User: What surface does this minibinder cover? Its target is an OmpR-family two-component response regulator from Acidiphilium.

Target: MALTTKTQILIVEDDPDVGRFLVTALSEAGHDVSWASSGKDGMADALGGSHGLIILDRQLGDDIDGVDILKAVRATGRTVPALFLSGQGELSDWVQGLQAGGDDYLIKPFSFAELLTRIDALLQPHAETAPAGASSGI

Starting binder: SSKWGRALARLLRYEYGMTPEQPEELRRIVREAEEYGLSDEEVERRLDALLAHGPLEVYMSFRQFVREMKQ

Predicted structure:
């Protein structure tokens, strides 16, 4: 059970200020966080790791779409949830269908509180162990 | 305390980016901290709770100030 310890979160984000902030802030919230600053590194890390959640910016500066990363991970048979950080104009029919598959998206601009709420929701759904609002950052 | 007065001054440079409620709430928290002698920990928690719901840039600036204050 890879989920019996701290949840490991992979963040794929090419803006260095946002990436550094998210690593720090989510680690302080009790998560084990790693950060890939490009789509290429994000693809390699996502395929090589055993993360419990992958946070994916849609547009990464090396022509890799965050969607391609999730598709590659799914092709290996893994069901790890993904949270996409999406611009307003990037919504499409396939993105709106993500929620039916256990993935989600968050539209920019967003607050840190909104991000935490979505992370918490994605980490709970099939969990038989945490029915109460499990903000375990104690 | 004067440190939170400096935090207030720095954060209000971003007032144009805040939600309409945040500037007044921010001032209230700092005023109450001085009036009631709130600990730095309590003030930090109140500011974090307020600013985490607003624009990310403002929240990032607050978190940077806290880091600098703790050195």
């Amino acid at each position: 059970m890879a989920l019996t310890t701290k949840t490991q979160i992979l963040i794929v984000e090419d803006d260095p200020d946002v990436g550094r902030f998210l690593v720090t802030a989510l680690s302080e919230a009790g998560h084990d966080v790693s950060w890939a600053s490009s789509g290429k590194d994000g693809m390699a890390d996502a395929l090589g790791g055993s993360h419990g959640l992958i946070i994916l910016d849609r547009q990464l500066g090396d022509d890799i779409d965050g969607v391609d990363i999730l598709k590659a991970v799914r092709a290996t048979g893994r069901t790890v949830p993904a949270l996409f950080l999406s611009g307003q104009g990037e919504l499409s029919d396939w993105v709106q269908g993500l929620q039916a598959g256990g993935d989600d998206y968050l539209i920019k601009p967003f607050s840190f509180a909104e991000l935490l709420t979505r992370i918490d929701a994605l980490l709970q759904p099939h969990a038989e162990t945490a029915p109460a609002g499990a903000s375990s950052g104690i | 305390s004067s440190k939170w007065g400096r935090a207030l001054a720095r954060l209000l440079r971003y007032e144009y980016g805040m939600t309409p409620e945040q500037p007044e709430e921010l001032r209230r928290i700092v005023r109450e901290a001085e009036e009631y002698g709130l600990s730095d920990e309590e003030v930090e928690r109140r500011l974090d709770a307020l600013l985490a719901h607003g624009p990310l840039e403002v929240y990032m600036s607050f978190r940077q100030f806290v880091r600098e204050m703790k050195q």

Reply: It covers a largely hydrophobic patch around target F21, F112 and A113, bordered by the acidic D17 and E28, using its third and fourth helices. The structures and binding effects here are all model predictions, and experiments might show otherwise.

User: What does Y59→A do to the binder?

Reply: Y59, in helix 4, rests against target F21 and F112. Predicted affinity falls sharply. The mutant has no reliable placement on the target, probably because alanine is too small to replace the ring.

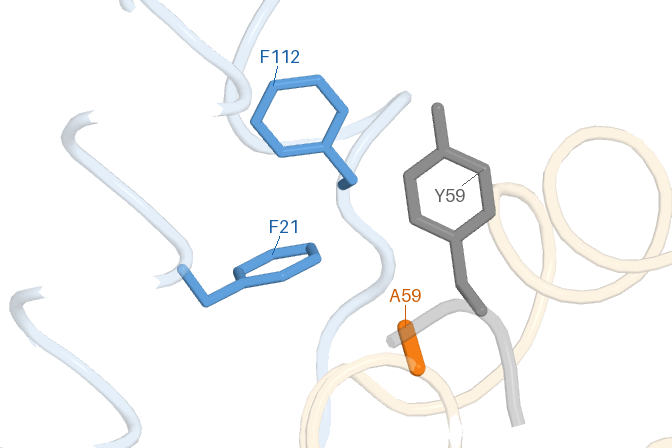
Y59→A, with the old side chain gray, the new one orange, and target F21 and F112 blue. Dashes in these pictures mark polar contacts in a single prediction; the text goes by what most predictions agree on, which may be fewer bonds.

User: And H53→Q + Y59→F + M60→W?

Reply: H53 touches target A113, Y59 meets F21 and F112, and M60 lies against D17 and F21. There is a large fall in predicted affinity, with no clear binding mode. Tryptophan's bulk or the lost hydroxyl may matter, but the three mutations cannot be separated.

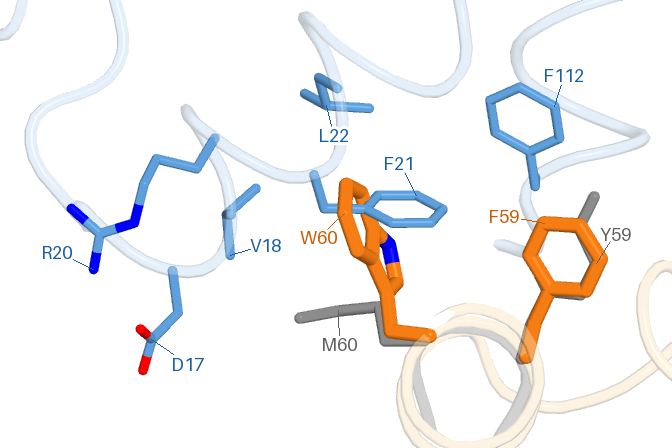
Y59→F + M60→W, overlaid on the earlier complex near target D17, F21 and F112.

User: What about G54→Q + M60→P + R63→M?

Reply: G54, in a loop, grazes target S111. M60 contacts target D17 and F21, while R63 leans on F21 and forms a salt bridge with E28. Predicted affinity falls steeply, and the docking becomes uncertain. Proline could disrupt helix 4 and methionine cannot keep the salt bridge, though neither effect is isolated.

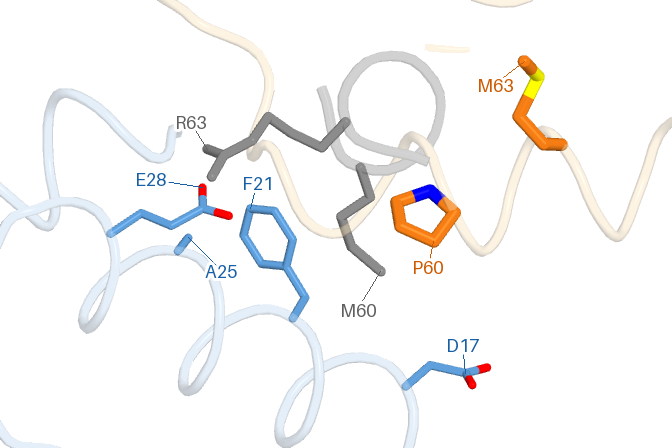
M60→P + R63→M, overlaid on the earlier complex near target D17, F21 and E28.

User: How does M60→I fare?

Reply: This replaces only the methionine on target D17 and F21, and predicted affinity falls. No dependable arrangement emerges. Isoleucine, branched near the backbone, may follow this surface less easily than flexible methionine.

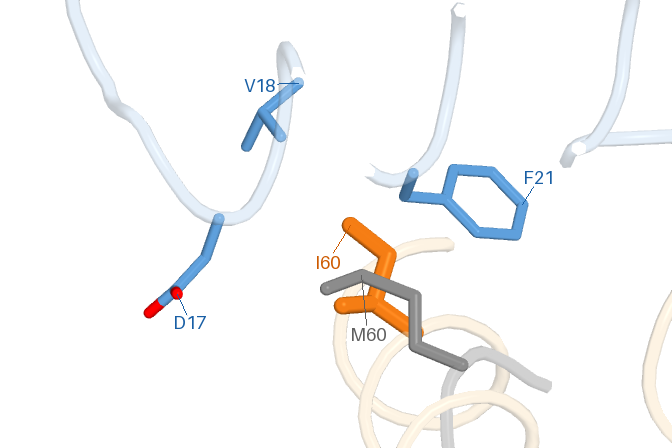
M60→I beside target D17, V18 and F21.

User: What happens with P23→L?

Reply: P23 sits in helix 2, without consistent target contact. Predicted affinity rises, and this mutant replaces the starting binder as the current lead. Leucine makes no lasting contact either, so its contacts don't explain the gain; removing proline may steady the helix.

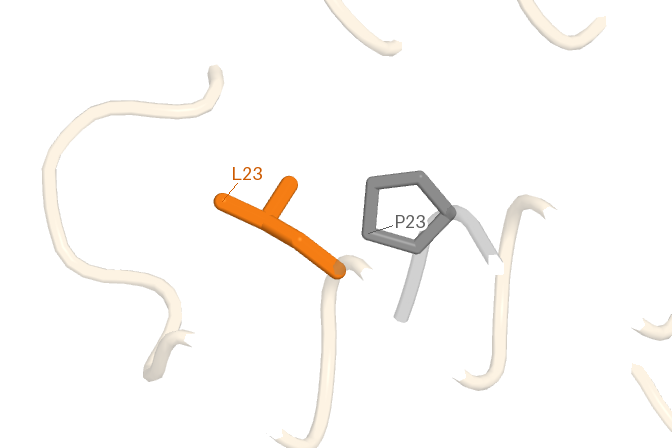
P23→L, with no target residue near enough to draw.

User: And L56→E on that background?

Reply: In the current lead, L56 of helix 4 nestles among target F21, F110 and F112, with a backbone hydrogen bond to F110. Predicted affinity falls heavily. No convincing complex forms in the model, plausibly because burying a charge among aromatic rings is costly.

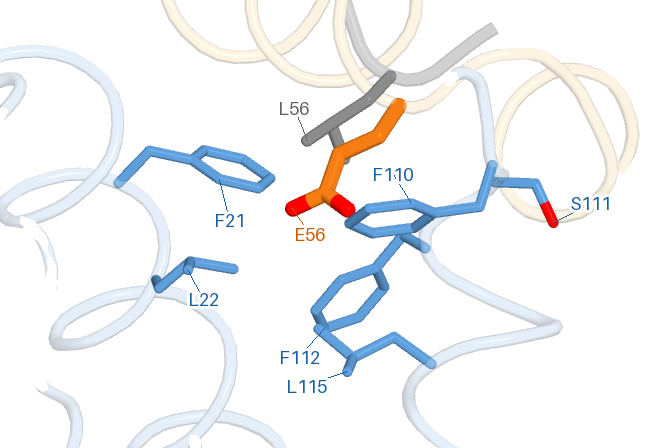
L56→E, overlaid on the earlier complex near target F21, F110 and F112.

User: What does A52→I do?

Reply: A52, in helix 3, hydrogen-bonds through its backbone to the backbone of target F112 and A113. Predicted affinity is about unchanged, so the current lead stays. The binder shifts, however: I52 meets target R20, F21 and T24, binder D48 forms a salt bridge with R20, and binder H53 touches and hydrogen-bonds to E28. These gains may offset H53 leaving target A113, and L56 and Y59 leaving target F112.

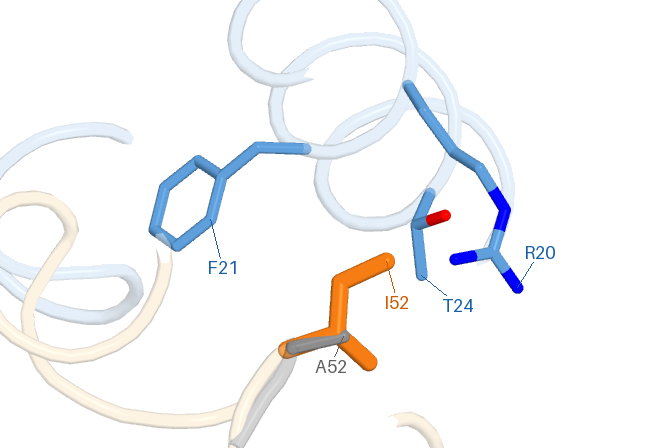
A52→I near target R20, F21 and T24, with the old binder overlaid on the new arrangement.

User: How about A52→V + L56→M + Y59→K?

Reply: A52 bonds to the backbone of target F112 and A113, while L56 and Y59 cover the target's phenylalanines. Predicted affinity falls far below the current lead's, and the placement is unresolved. Lysine's charge on a hydrophobic patch is one possible cause, but any of the three could contribute.

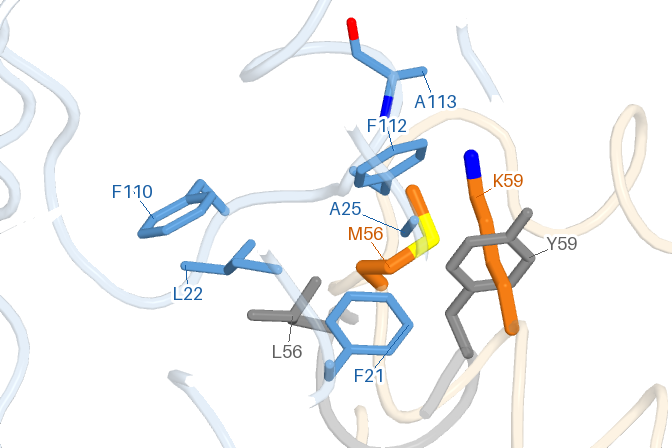
L56→M + Y59→K, overlaid on the earlier complex near target F21, F110 and F112.

User: And L56→K?

Reply: The leucine among target F21, F110 and F112 now gives way to a positive charge. The fall in predicted affinity is large, with no trustworthy docking. Since both charges fare badly, this site likely needs a nonpolar side chain.

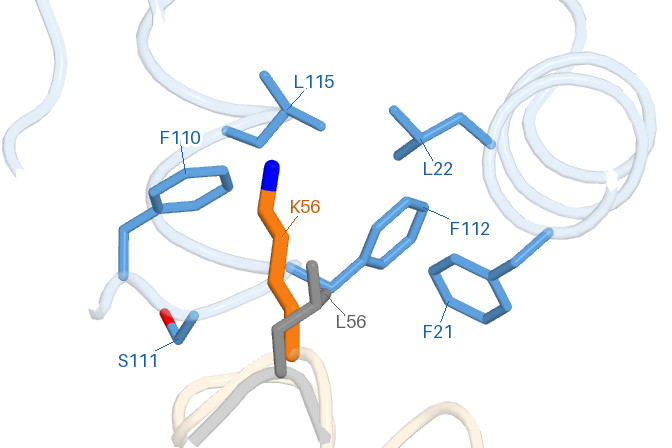
L56→K, overlaid on the earlier complex near target F21, F110 and F112.

User: What comes of G54→V?

Reply: G54 only brushes target F110, S111 and F112. Predicted affinity falls sharply, leaving the binder's position in doubt. Such light contacts explain little; in this background, the loop may rely on glycine's flexibility.

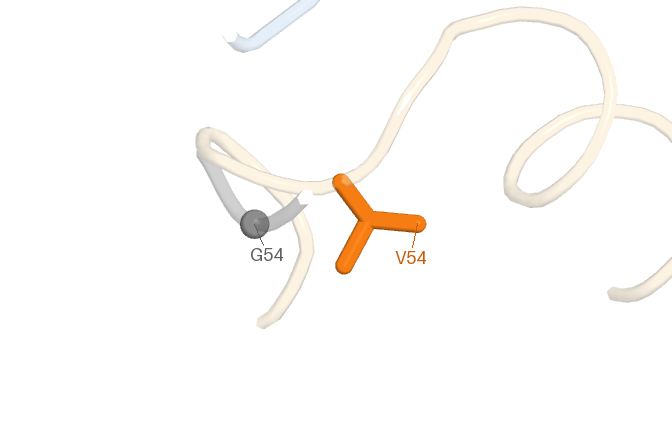
G54→V, overlaid on the earlier complex, with no target residue near enough to draw.

User: What about R63→L?

Reply: R63, in helix 4, lies on target F21 and pairs with E28. With leucine, predicted affinity falls a long way, and no binding mode stands out. Leucine is greasy but uncharged, which suggests that the salt bridge matters.

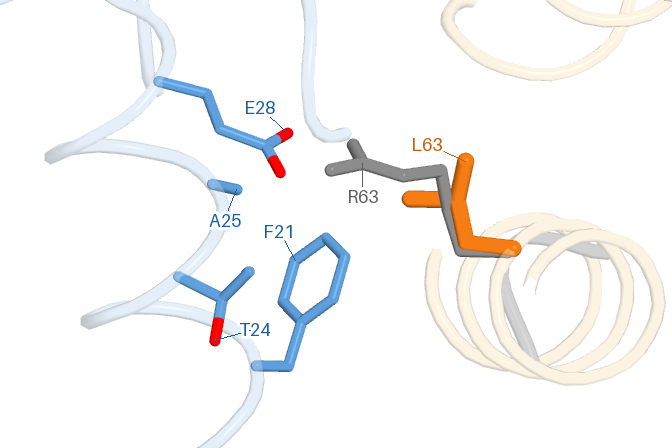
R63→L beside target F21, T24, A25 and E28.

User: How does P55→I compare?

Reply: P55, in the loop, makes glancing contact with target F110. Predicted affinity falls steeply, and the complex is poorly defined. Proline's rigid ring may help position the neighboring binder residue L56.

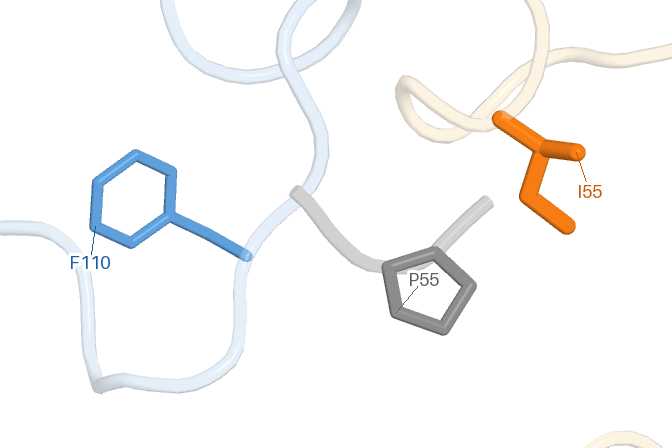
P55→I, overlaid on the earlier complex near target F110.

User: And G54→I?

Reply: This again replaces the glycine skimming target F110, S111 and F112. A large fall in predicted affinity follows, without a settled placement. As with valine, the current lead's loop may struggle to accommodate a branched residue.

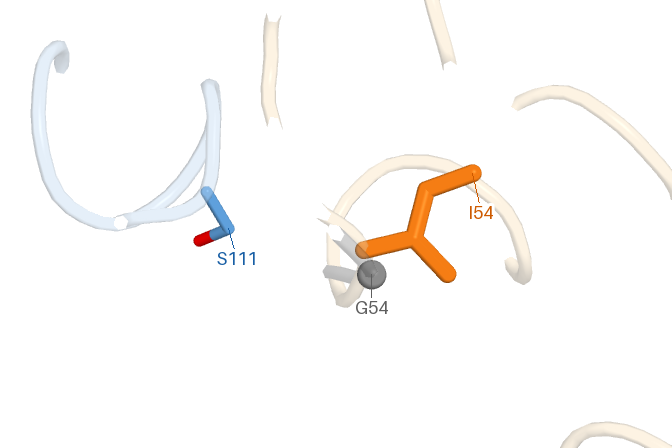
G54→I, overlaid on the earlier complex near target S111.

User: What happens with A52→P?

Reply: A52 supplies the backbone bonds to target F112 and A113. Predicted affinity falls greatly, and the docking is unreliable. Proline probably distorts helix 3 where the two backbones meet.

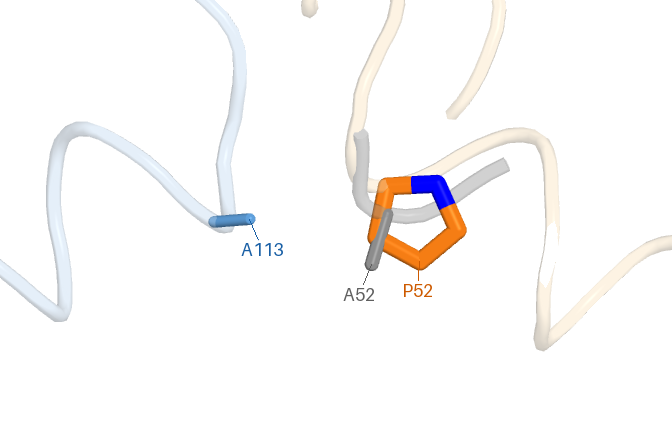
A52→P beside target A113.

User: What about A52→I + G54→V + S61→A?

Reply: A52 bonds to target F112 and A113, G54 grazes F110 through F112, and S61, in helix 4, has no regular target contact. Predicted affinity rises sharply, making this the current lead, with P23→L retained. I52 keeps the backbone bonds and adds side-chain packing against target F112 and A113. V54 touches only lightly, and A61 gains no steady contact. Alone, A52→I is neutral and G54→V harmful, so the mutations seem to depend on each other; the share of S61→A is unknown.

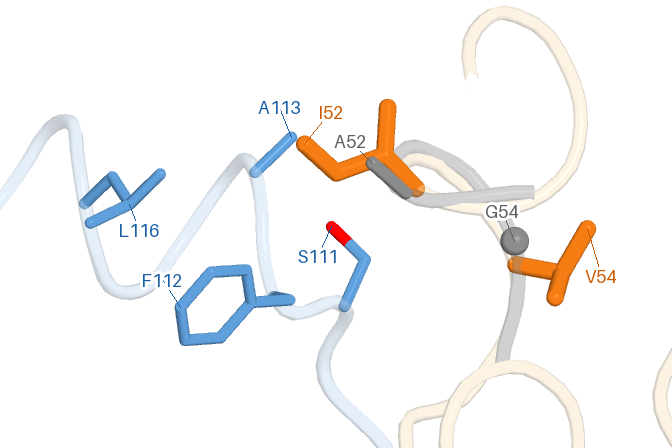
A52→I + G54→V beside target S111, F112, A113 and L116.

User: And I52→A from there?

Reply: I52 both bonds to and presses against target F112 and A113. Restoring alanine makes predicted affinity fall heavily, and the binder loses its defined placement. Isoleucine thus matters alongside V54 and A61, probably through its extra hydrophobic contact.

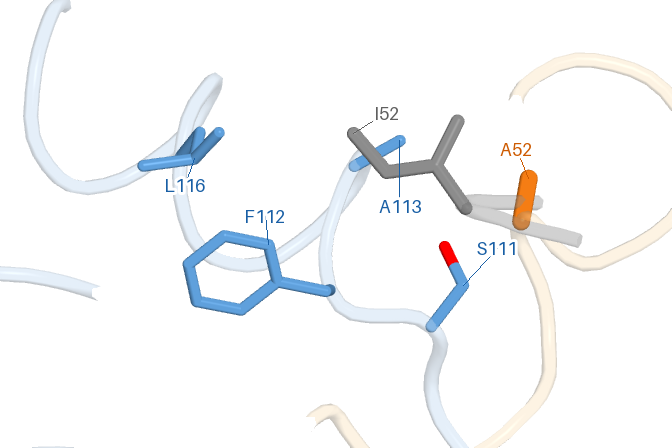
I52→A, overlaid on the earlier complex near target F112, A113 and L116.

User: What does V54→Y do?

Reply: V54 lightly touches target F110, S111 and F112. Predicted affinity rises, and the mutant becomes the current lead. Tyrosine brushes the same residues, so the contacts offer no explanation. Lacking valine's branch next to the backbone, it may suit the loop better.

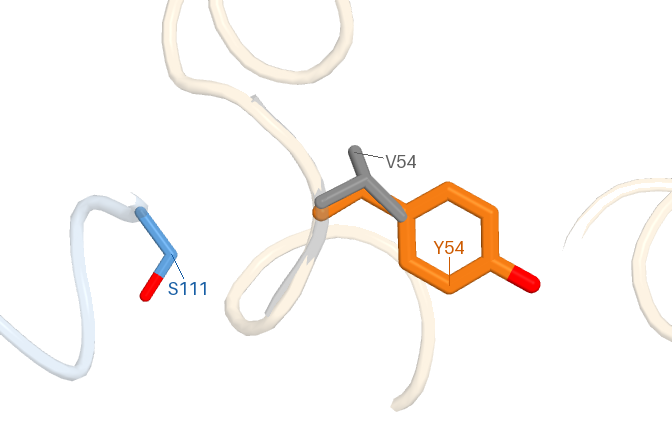
V54→Y beside target S111.

User: How about H53→T?

Reply: H53, in helix 3, rests on target A113. Predicted affinity holds roughly level, and the current lead keeps histidine. Threonine only skims target S111 and A113, suggesting that histidine's packing contributes little.

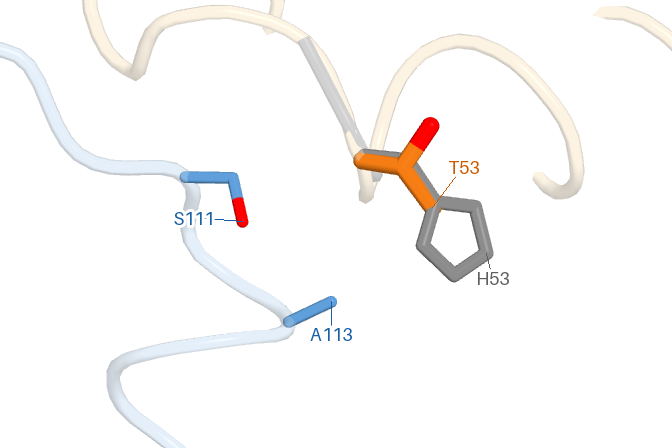
H53→T beside target S111 and A113.

User: Which design is best overall, and what does this target want?

Reply: The best carries P23→L + A52→I + G54→Y + S61→A. Its interface is confidently modelled, and its predicted affinity is far above the starting binder's.

Its sequence: SSKWGRALARLLRYEYGMTPEQLEELRRIVREAEEYGLSDEEVERRLDALLIHYPLEVYMAFRQFVREMKQ

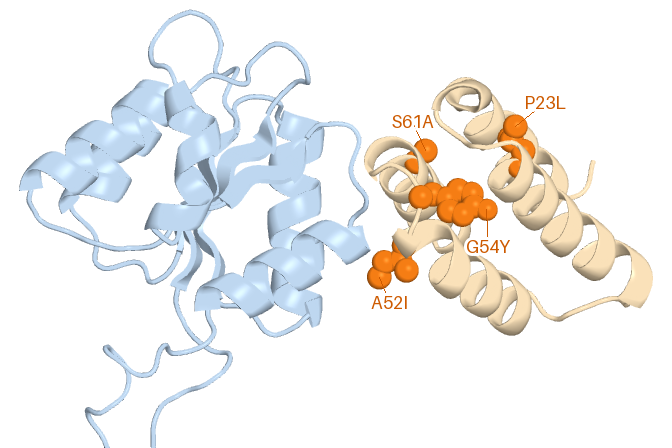
The final complex, with the target pale blue, the binder pale orange, and side chains differing from the start as orange spheres.

The predictions favor hydrophobic cover for target F21, F110 and F112: leucine at binder position 56, tyrosine at 59, and flexible methionine at 60, which also reaches target D17 and V18. Arginine at 63 adds a salt bridge to target E28. Backbone hydrogen bonds link binder 56 to target F110, and binder 52 to target F112 and A113, where isoleucine adds packing when positions 54 and 61 also change.

Around that core, they favor leucine at binder 23 and proline at 55, while 53 accepts histidine or threonine. Tyrosine is preferred to valine at 54 alongside I52 and A61. They disfavor charge at 56, alanine at 59, isoleucine at 60, loss of the positive charge at 63, proline at 52, and valine or isoleucine at 54 while 52 remains alanine.